# Antibody edits against archaeal ribosomal protein eS17

The target was the archaeal small ribosomal subunit protein eS17: MGRVRPTHIKRAAEKLMDSYSDRFSDNFEKNKKNLENLINTDSKKVKNRVAGYITSTLSSKERS

The starting antibody Fv, numbered sequentially along each chain, was: VH: EVQLVQSGAEVKKPGASVKVSCKASGYTNLYNLFHWVRQAPGQGLEWIGYIILRNGKTTYRRKFQGRVTMTADTSTSTVYMELSSLRSEDTAVYYCARNSVRKARGGVLVYWGQGTLVTVSS VL: DVQVTQSPSSLSASVGDRVTITCRSSQSLLDNNGDNRLSWYLHKPGKAPQLLIYEASNRASGVPDRFSGSGSGTDFTLTISSLQPEDFATYYCQQDYSSPVTFGQGTKVEIK

Modelled complex:
């Protein structure tokens, strides 16, 4: 059972992955750098949390 | 382990439509992109577009806009490409291809289907 | 649209030869992360294409080390250090810097 994540970070990360999924991977630093051009926020903490959520989601294995 | 299995060959007349399926098995992330690429006889590879499995959002090469429709069924991990108003120059092998969200961005075509020959005879 | 152009269009070589194929892009393929958005594929008639190299120089899983990629920006090279009989194929470069994704015209490698 994974940790619960703040809902607004989850929603923001999912919107970004839905719109720009071709830009992201399982690399946190690369995802964070890509976010600098894709979101309009002053908060470094929010950017890091969104990048962390994207990275964690794309690092997860799923079976079809 | 990851496999993309496409539907069988098709023979069509000009003006008809064709719908090709691509079923993924093995590891699949809902944010994977499924690309379609074709190769006409004696020609190189030509990108058609992609669809995102999770939400069905598409991006098409402009040349195909208005004639191509891609759809996805997340419950079966299957994507479809329909090409309408077929012409003889649409005769080609059509491939689906998928990215891997590990290590590379969505335009790196890691896994490929076996291809589907579509023949449009006048 | 970003165009990529390969040279040569075809070549003949013997087993054991070093083979070099070039790919030139109409604009820089270097992204914000410093990664070159160029991939190389091998394609044999009747078979699916196979990814060889991504991000200009990274060898894909299971690809023999005789294949290497180099270059940055607009000029890229695929090298086969010692050509094997199974390397008879057509090779394509591909950019994914921007939409639409585009492929080079291909380089047919024939073994003498």
């Amino acid at each position: 059972m994974g940790r619960v994540r703040p809902t607004h970070i989850k929603r923001a990360a999912e919107k970004l992955m839905d719109s720009y999924s071709d830009r992201f991977s399982d690399n946190f630093e690369k995802n964070k750098k890509n976010l600098e051009n894709l979101i309009n926020t002053d908060s470094k903490k929010v950017k890091n949390r969104v990048a962390g959520y994207i990275t964690s989601t794309l690092s997860s294995k799923e079976r079809s | 382990e990851v496999q993309l299995v496409q539907s069988g060959a098709e023979v069509k007349k000009p003006g008809a439509s064709v719908k090709v399926s691509c079923k993924a098995s093995g590891y699949t992330n809902l944010y994977n992109l499924f690309h379609w690429v074709r190769q006409a006889p004696g020609q190189g590879l030509e990108w058609i577009g992609y669809i995102i499995l999770r939400n069905g959002k598409t991006t098409y090469r402009r040349k195909f806009q208005g004639r191509v429709t891609m759809t996805a069924d997340t419950s079966t991990s299957t994507v479809y490409m329909e090409l309408s108003s077929l012409r003889s120059e649409d005769t080609a092998v059509y491939y689906c291809a998928r990215n891997s969200v590990r290590k590379a961005r969505g335009g790196v075509l890691v896994y490929w289907g076996q291809g589907t020959l579509v023949t449009v005879s006048s | 649209d970003v165009q990529v152009t390969q040279s040569p269009s075809s070549l003949s070589a013997s087993v054991g030869d070093r083979v070099t194929i070039t790919c030139r892009s109409s604009q820089s393929l270097l992204d914000n992360n410093g990664d070159n958005r160029l991939s190389w594929y091998l394609h044999k008639p009747g078979k699916a294409p196979q990814l060889l190299i991504y991000e200009a120089s990274n060898r894909a899983s299971g690809v023999p080390d005789r294949f290497s990629g180099s270059g940055s920006g607009t000029d890229f090279t695929l090298t086969i250090s010692s050509l094997q009989p199974e390397d008879f194929a057509t090779y394509y470069c591909q950019q994914d810097y921007s939409s639409p994704v585009t492929f080079g015209q291909g380089t047919k490698v024939e073994i003498k």

All structures and binding outcomes here were predictions from modelled interfaces, not measurements.

## CDR-H3 and its neighbours

The first candidate carried VH L30D/V101T/V108T. In CDR-H1, L30 grazed target E62. In CDR-H3, V101 lay against target L58 and made a backbone hydrogen bond with target D26, while V108 had no lasting contact.

Predicted binding was about the same, so the start remained the incumbent, the best design so far. VH T101 kept valine's contacts and added a hydrogen bond to the target L58 backbone, while VH D30 and T108 found no steady partner. The loss of a backbone bond between VH G26 and target S64 may have offset any gain.

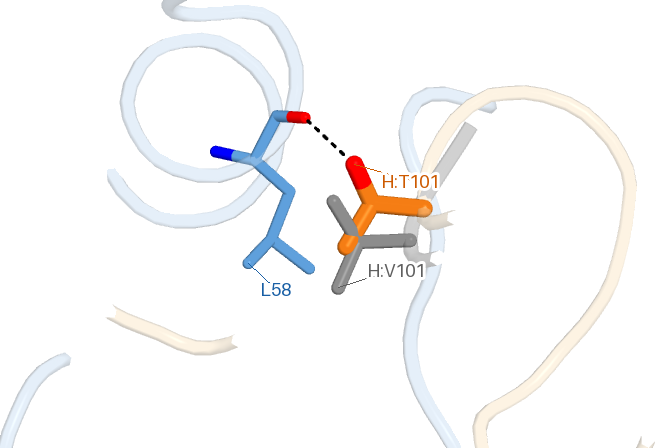
VH V101T beside target L58, with the old side chain gray, the new one orange and the target blue. Dashes in these pictures mark polar contacts in a single prediction; a bond that most other predictions lack is treated as absent in the text.

Candidate 2 made one CDR-H3 edit, VH G107N, at a glycine with no stable target contact. The modelled interface improved, and this became the incumbent. The asparagine hydrogen-bonded to target D22, probably helping by offering that acidic residue a side-chain donor that glycine lacked.

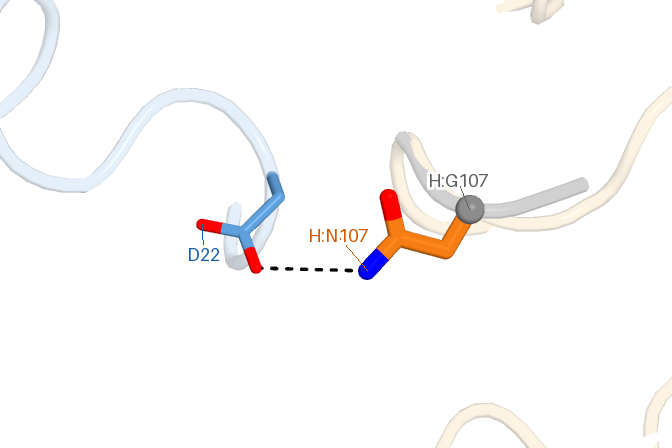
VH G107N beside target D22.

Candidate 3 combined VH R54K/R105T with VL N32I. VH R54, in CDR-H2, formed a salt bridge with target D18, and VH R105 rested against target R23. VL N32, in CDR-L1, brushed target K33 and N37.

It was predicted to bind better, and all three edits were carried forward. VH K54 lost the salt bridge, but VH T105 touched target R23 and F24, and VL I32 settled against target K33. The added packing may have outweighed the lost bridge, though no edit could be credited individually.

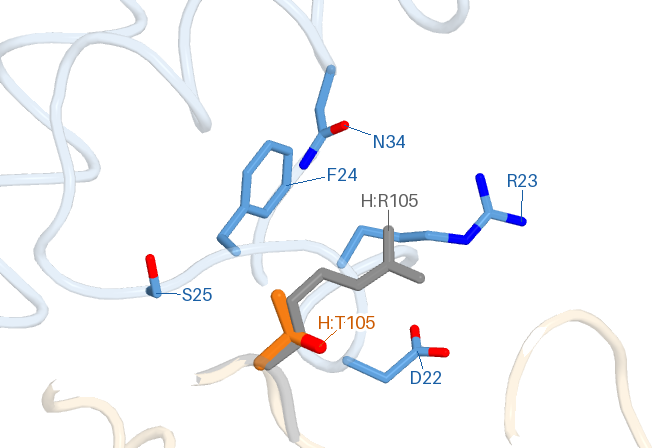
VH R105T among target D22, R23, F24, S25 and N34.

Next came VH Y31W/R102G/T105I. VH Y31, in CDR-H1, covered target M17, T57 and L58 and bonded through its backbone to target S21. VH R102 skimmed target D26, and VH T105 contacted target R23 and F24.

These edits were expected to hurt and were dropped. VH W31 kept the packing without the S21 bond, VH I105 lost F24, and VH G102 remained marginal. Those losses perhaps outweighed new bonds from VH G26 and T28 to the target's C-terminal tail.

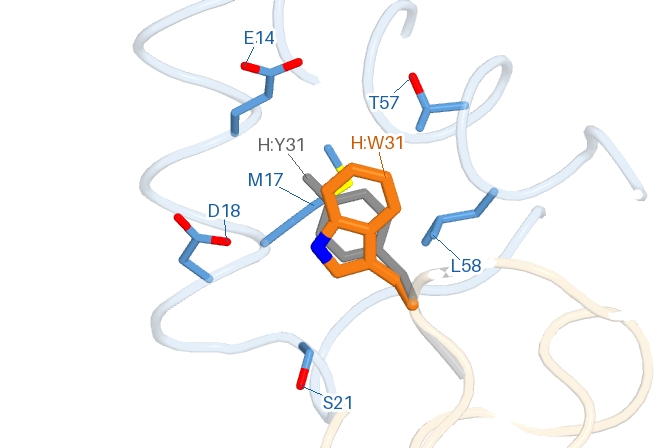
VH Y31W with target M17, S21, T57, L58 and nearby residues.

Candidate 5 made the reversion VH T105R alone, replacing the threonine that touched target R23 and F24. Predicted binding hardly changed, and the incumbent stayed. Arginine still lay against R23, despite their like charges, but left F24. This suggested that candidate 3 owed little to its threonine.

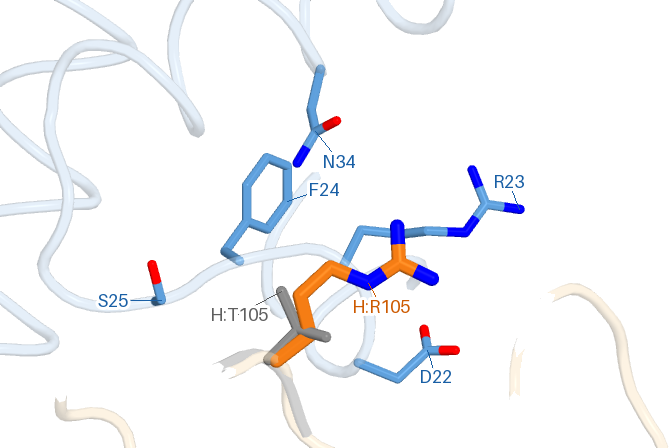
VH T105R among target D22, R23, F24, S25 and N34.

## CDR-H1 and the target's C-terminal end

Candidate 6 carried VH Y27L/N29W/N107F. VH Y27 leaned on target K61, and VH N107 bonded to target D22. VH N29 touched target L58 and hydrogen-bonded to the backbone of target T57, L58 and S60.

The modelled interface deteriorated sharply, and the candidate was discarded. VH L27 lay along target E62, R63 and S64, VH W29 against target M17, L58 and K61, and VH F107 against target D22. Both asparagines' hydrogen bonds were gone, and bulky rings were probably poor substitutes beside backbone carbonyls and a carboxylate.

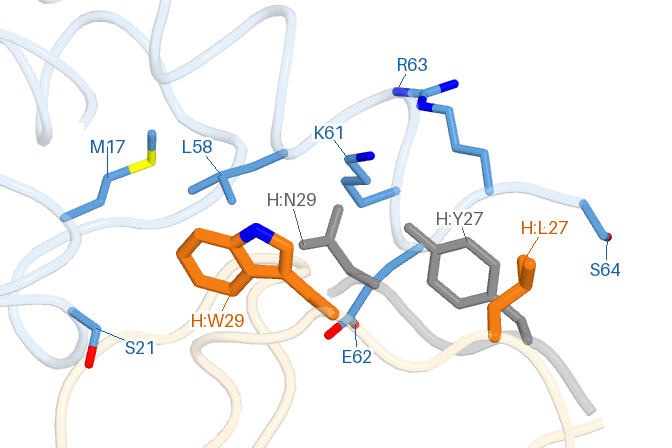
VH Y27L/N29W with target M17, S21, L58 and K61 through S64.

Candidate 7 introduced VH G26P/Y27R/N107T, where the glycine grazed target R63 and S64, the tyrosine touched target K61 and the asparagine bonded to target D22. It was predicted to bind worse and was not kept.

VH P26 made no steady contact, VH R27 lay against target R63 and S64, and VH T107 scarcely reached target D22. The unedited VH N29 also lost its bonds to target T57 and S60, possibly because a rigid proline in place of a flexible glycine reshaped the loop.

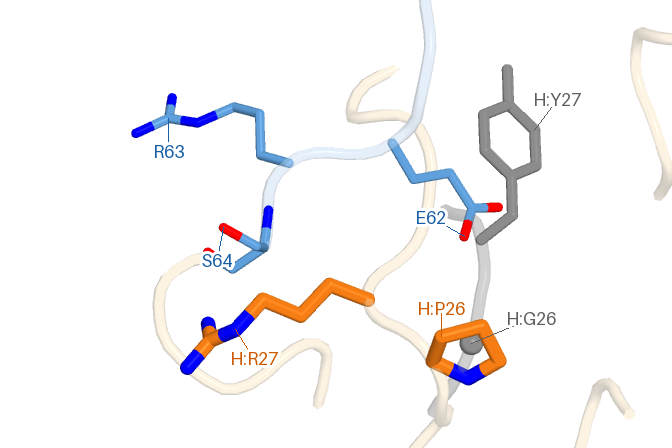
VH G26P/Y27R near target E62, R63 and S64, with the old binder superimposed on the new pose.

In candidate 8, VH N29Q/Y50R/R102Y changed the asparagine holding the target backbone, a CDR-H2 tyrosine against target D22, and the arginine skimming target D26. The prediction was essentially level, leaving the incumbent in place.

VH Q29 kept the bond to target T57 and the packing against L58 but lost the other backbone bonds. VH R50 formed a salt bridge with target D22, while VH Y102 stayed peripheral. Gains and losses may have cancelled.

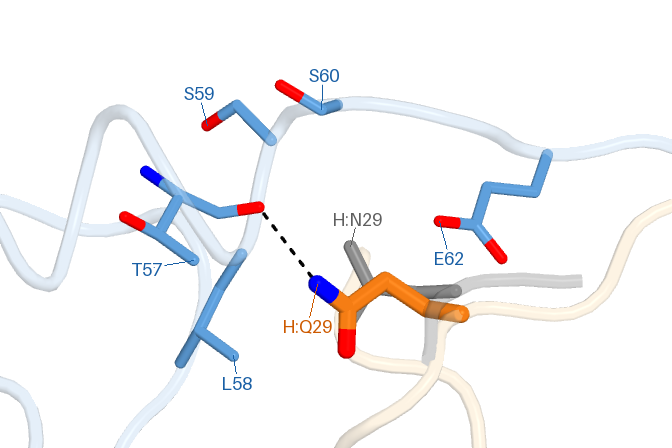
VH N29Q beside target T57 through S60 and E62.

Candidate 9 was VH G26K/N29Y/V101K. The glycine had brushed the target's tail, the asparagine had bonded to target T57, L58 and S60, and the valine had contacted target D26 and L58. The set was predicted to diminish binding and was dropped.

VH K26 only grazed target S64. VH K101 kept valine's contacts and added bonds to target S21. VH Y29 lay against target S60 and K61, retaining only the S60 bond. A poor fit for large rings at VH position 29 was again plausible, though not isolated.

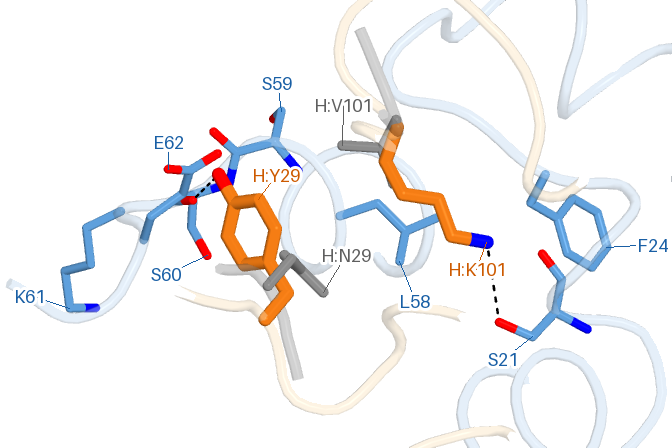
VH N29Y/V101K with target S21, F24 and L58 through E62.

## CDR-L1 and target K30

Candidate 10 made the single edit VL D35F, replacing an aspartate that formed a salt bridge with target K30. The modelled interface deteriorated, so aspartate stayed. Phenylalanine lay against the lysine but could not balance its charge, and neighbouring VL I32 and N33 lost packing against target K33 and K30, respectively. The charge pair apparently helped seat the whole loop.

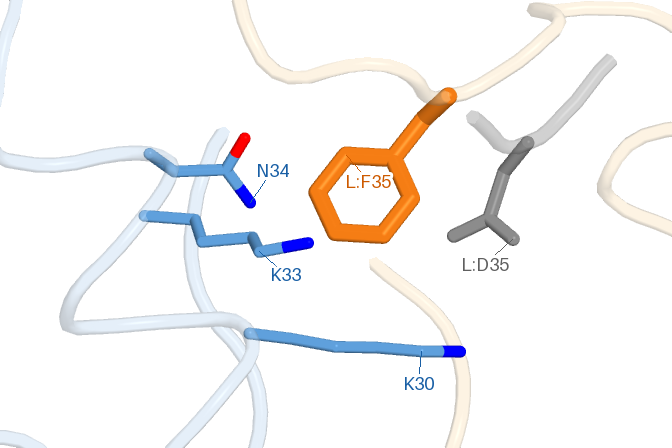
VL D35F beside target K30, K33 and N34.

## The VH loops around target D18 to D26

Candidate 11 carried VH K54R/V101Y/T105R. The lysine had no steady partner, the valine contacted target D26 and L58, and the threonine touched target R23 and F24. The combination was predicted to boost binding and became the incumbent.

VH R54 regained its salt bridge with target D18, and VH R105 rested on target R23. VH Y101 kept valine's contacts, spread over target S21, F24 and S25, and bonded to the S21 backbone. Because T105R alone had been neutral, the broader tyrosine, the restored bridge or both probably supplied the gain.

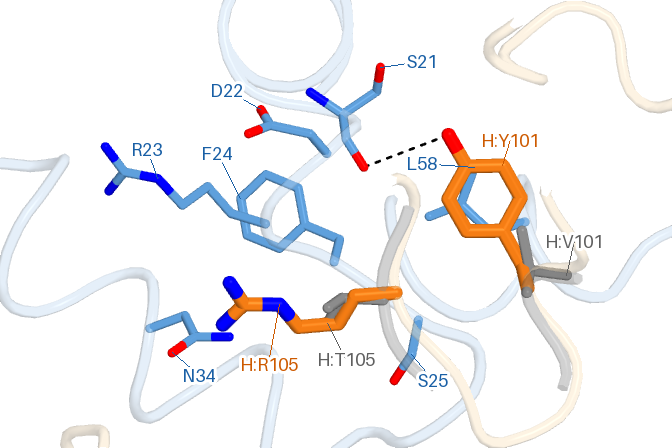
VH V101Y/T105R with target S21 through S25, N34 and L58.

Candidate 12, VH Y27N/Y50V/A104L, changed residues that now made only glancing contact: VH Y27 with target E62, VH Y50 with target D22, and VH A104 with target F24 and S25. It was predicted to bind better and took over as incumbent.

VH N27 settled against target K61, VH V50 had no stable contact, and VH L104 remained marginal. Hydrogen bonding to target D22 shifted from VH G106 and N107 to VH R105. These mixed changes did not clearly explain the gain.

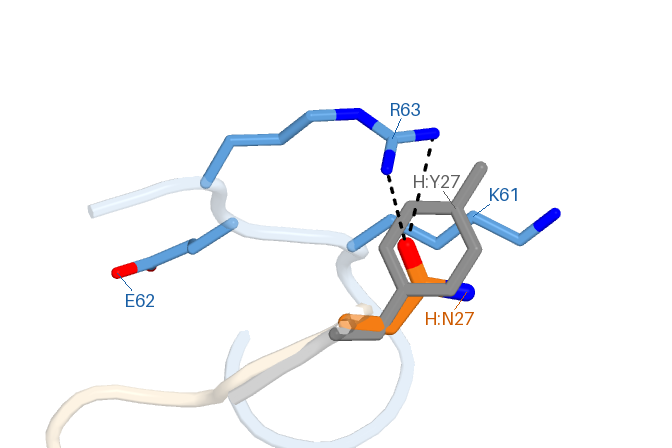
VH Y27N beside target K61, E62 and R63.

Candidate 13 joined VH R54L/N107Y to VL D35N. VH R54 and VL D35 formed salt bridges with target D18 and K30, respectively, while VH N107 only brushed target D22.

It was predicted to bind far worse and was rejected. The complex could not be modelled reliably, so its contacts were unknown. Removing charged partners from both antibody chains at once was a plausible cause.

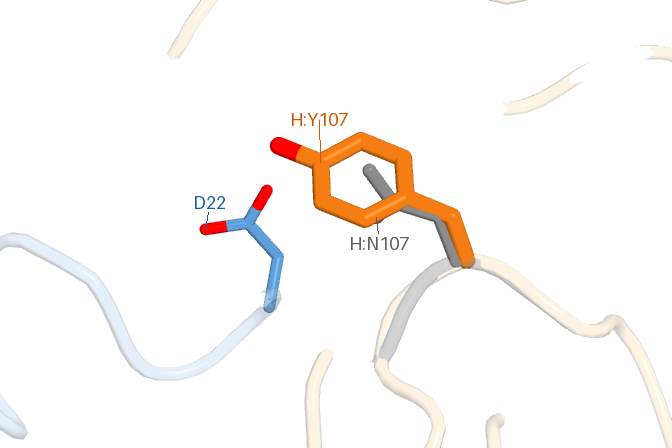
VH N107Y near target D22, with the variant superimposed on the incumbent's pose.

Candidate 14 returned to CDR-H1 with VH L30I, at a leucine that grazed target E62. Expected binding was much the same, and leucine was retained. Isoleucine made no lasting contact, consistent with a side chain that contributed little to the interface.

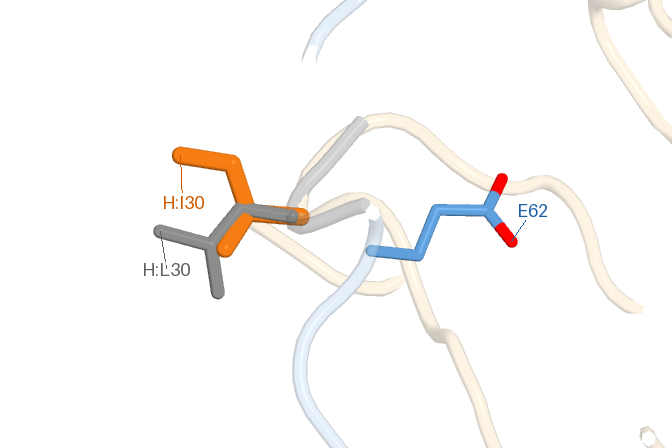
VH L30I near target E62.

Candidate 15 made VH G106E, at a CDR-H3 glycine lightly touching target S21, D22 and F24. The edit was expected to hurt greatly and was discarded. No dependable pose emerged. Glutamate may have crowded the site, repelled target D22 or disrupted a turn that needed glycine's flexibility.

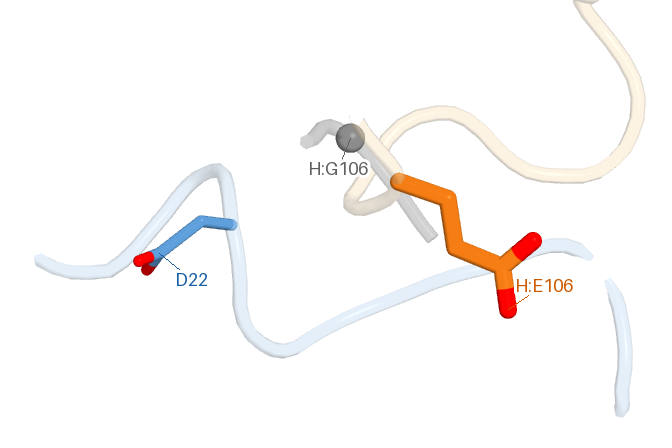
VH G106E near target D22.

Candidate 16 carried VH L30K/N55R/N107Y. VH L30 and N107 skimmed target E62 and D22, respectively, and VH N55, in CDR-H2, hydrogen-bonded to target D18. Predicted binding stayed about level, and the incumbent held.

VH K30 bonded through its backbone to target E62, VH R55 formed a salt bridge with target D18, and VH Y107 lay against target D22, which VH L33 no longer contacted. These exchanges apparently added little. Tolerance of N107Y here pointed to the lost salt bridges as the likelier problem in candidate 13.

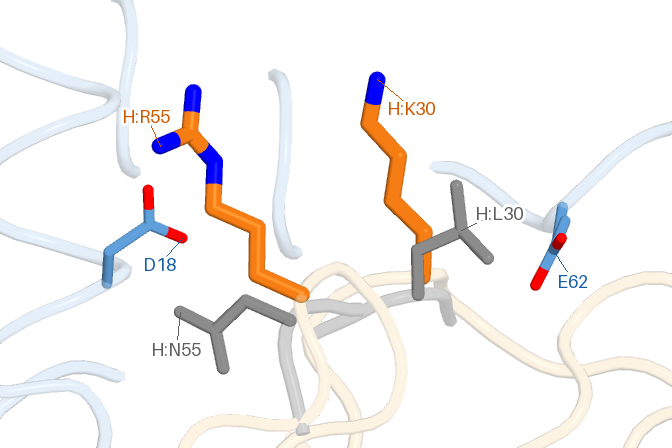
VH L30K/N55R with target D18 and E62.

## The whole interface

The best design overall was candidate 12, which differed from the start by VH Y27N/Y50V/V101Y/A104L/G107N and VL N32I. It was predicted to bind far better than the start, with moderate confidence in its modelled interface.

Its sequence was: VH: EVQLVQSGAEVKKPGASVKVSCKASGNTNLYNLFHWVRQAPGQGLEWIGVIILRNGKTTYRRKFQGRVTMTADTSTSTVYMELSSLRSEDTAVYYCARNSYRKLRGNVLVYWGQGTLVTVSS VL: DVQVTQSPSSLSASVGDRVTITCRSSQSLLDINGDNRLSWYLHKPGKAPQLLIYEASNRASGVPDRFSGSGSGTDFTLTISSLQPEDFATYYCQQDYSSPVTFGQGTKVEIK

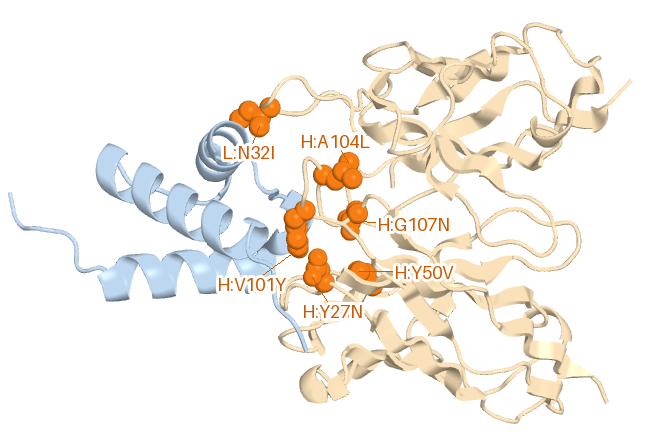
The final complex, with the target pale blue, the binder pale orange and side chains differing from the start as orange spheres.

The predictions favored complementary charges on both chains: arginine at VH 54 facing target D18, supported by VH N55, and acidic VL D35 and E55 facing target K30. They favored aromatic packing, with VH Y31 over target M17, T57 and L58 and VH Y101 over target F24, S25 and L58. A compact amide at VH 29 suited the target backbone at T57 and S60. Backbone bonds from VH T28 to target E62, and from VH Y101 and K103 to target D26, secured the loops, while VL I32 and N33 covered target K33 and N34.

The clearest things to avoid, each predicted to hurt on its own, were glutamate in place of VH G106 and phenylalanine in place of VL D35. Combined edits also argued, less directly, against large rings at VH 29, proline at VH 26 and removing the charges at VH 54 and VL 35 together. VH positions 30 and 105 appeared more forgiving.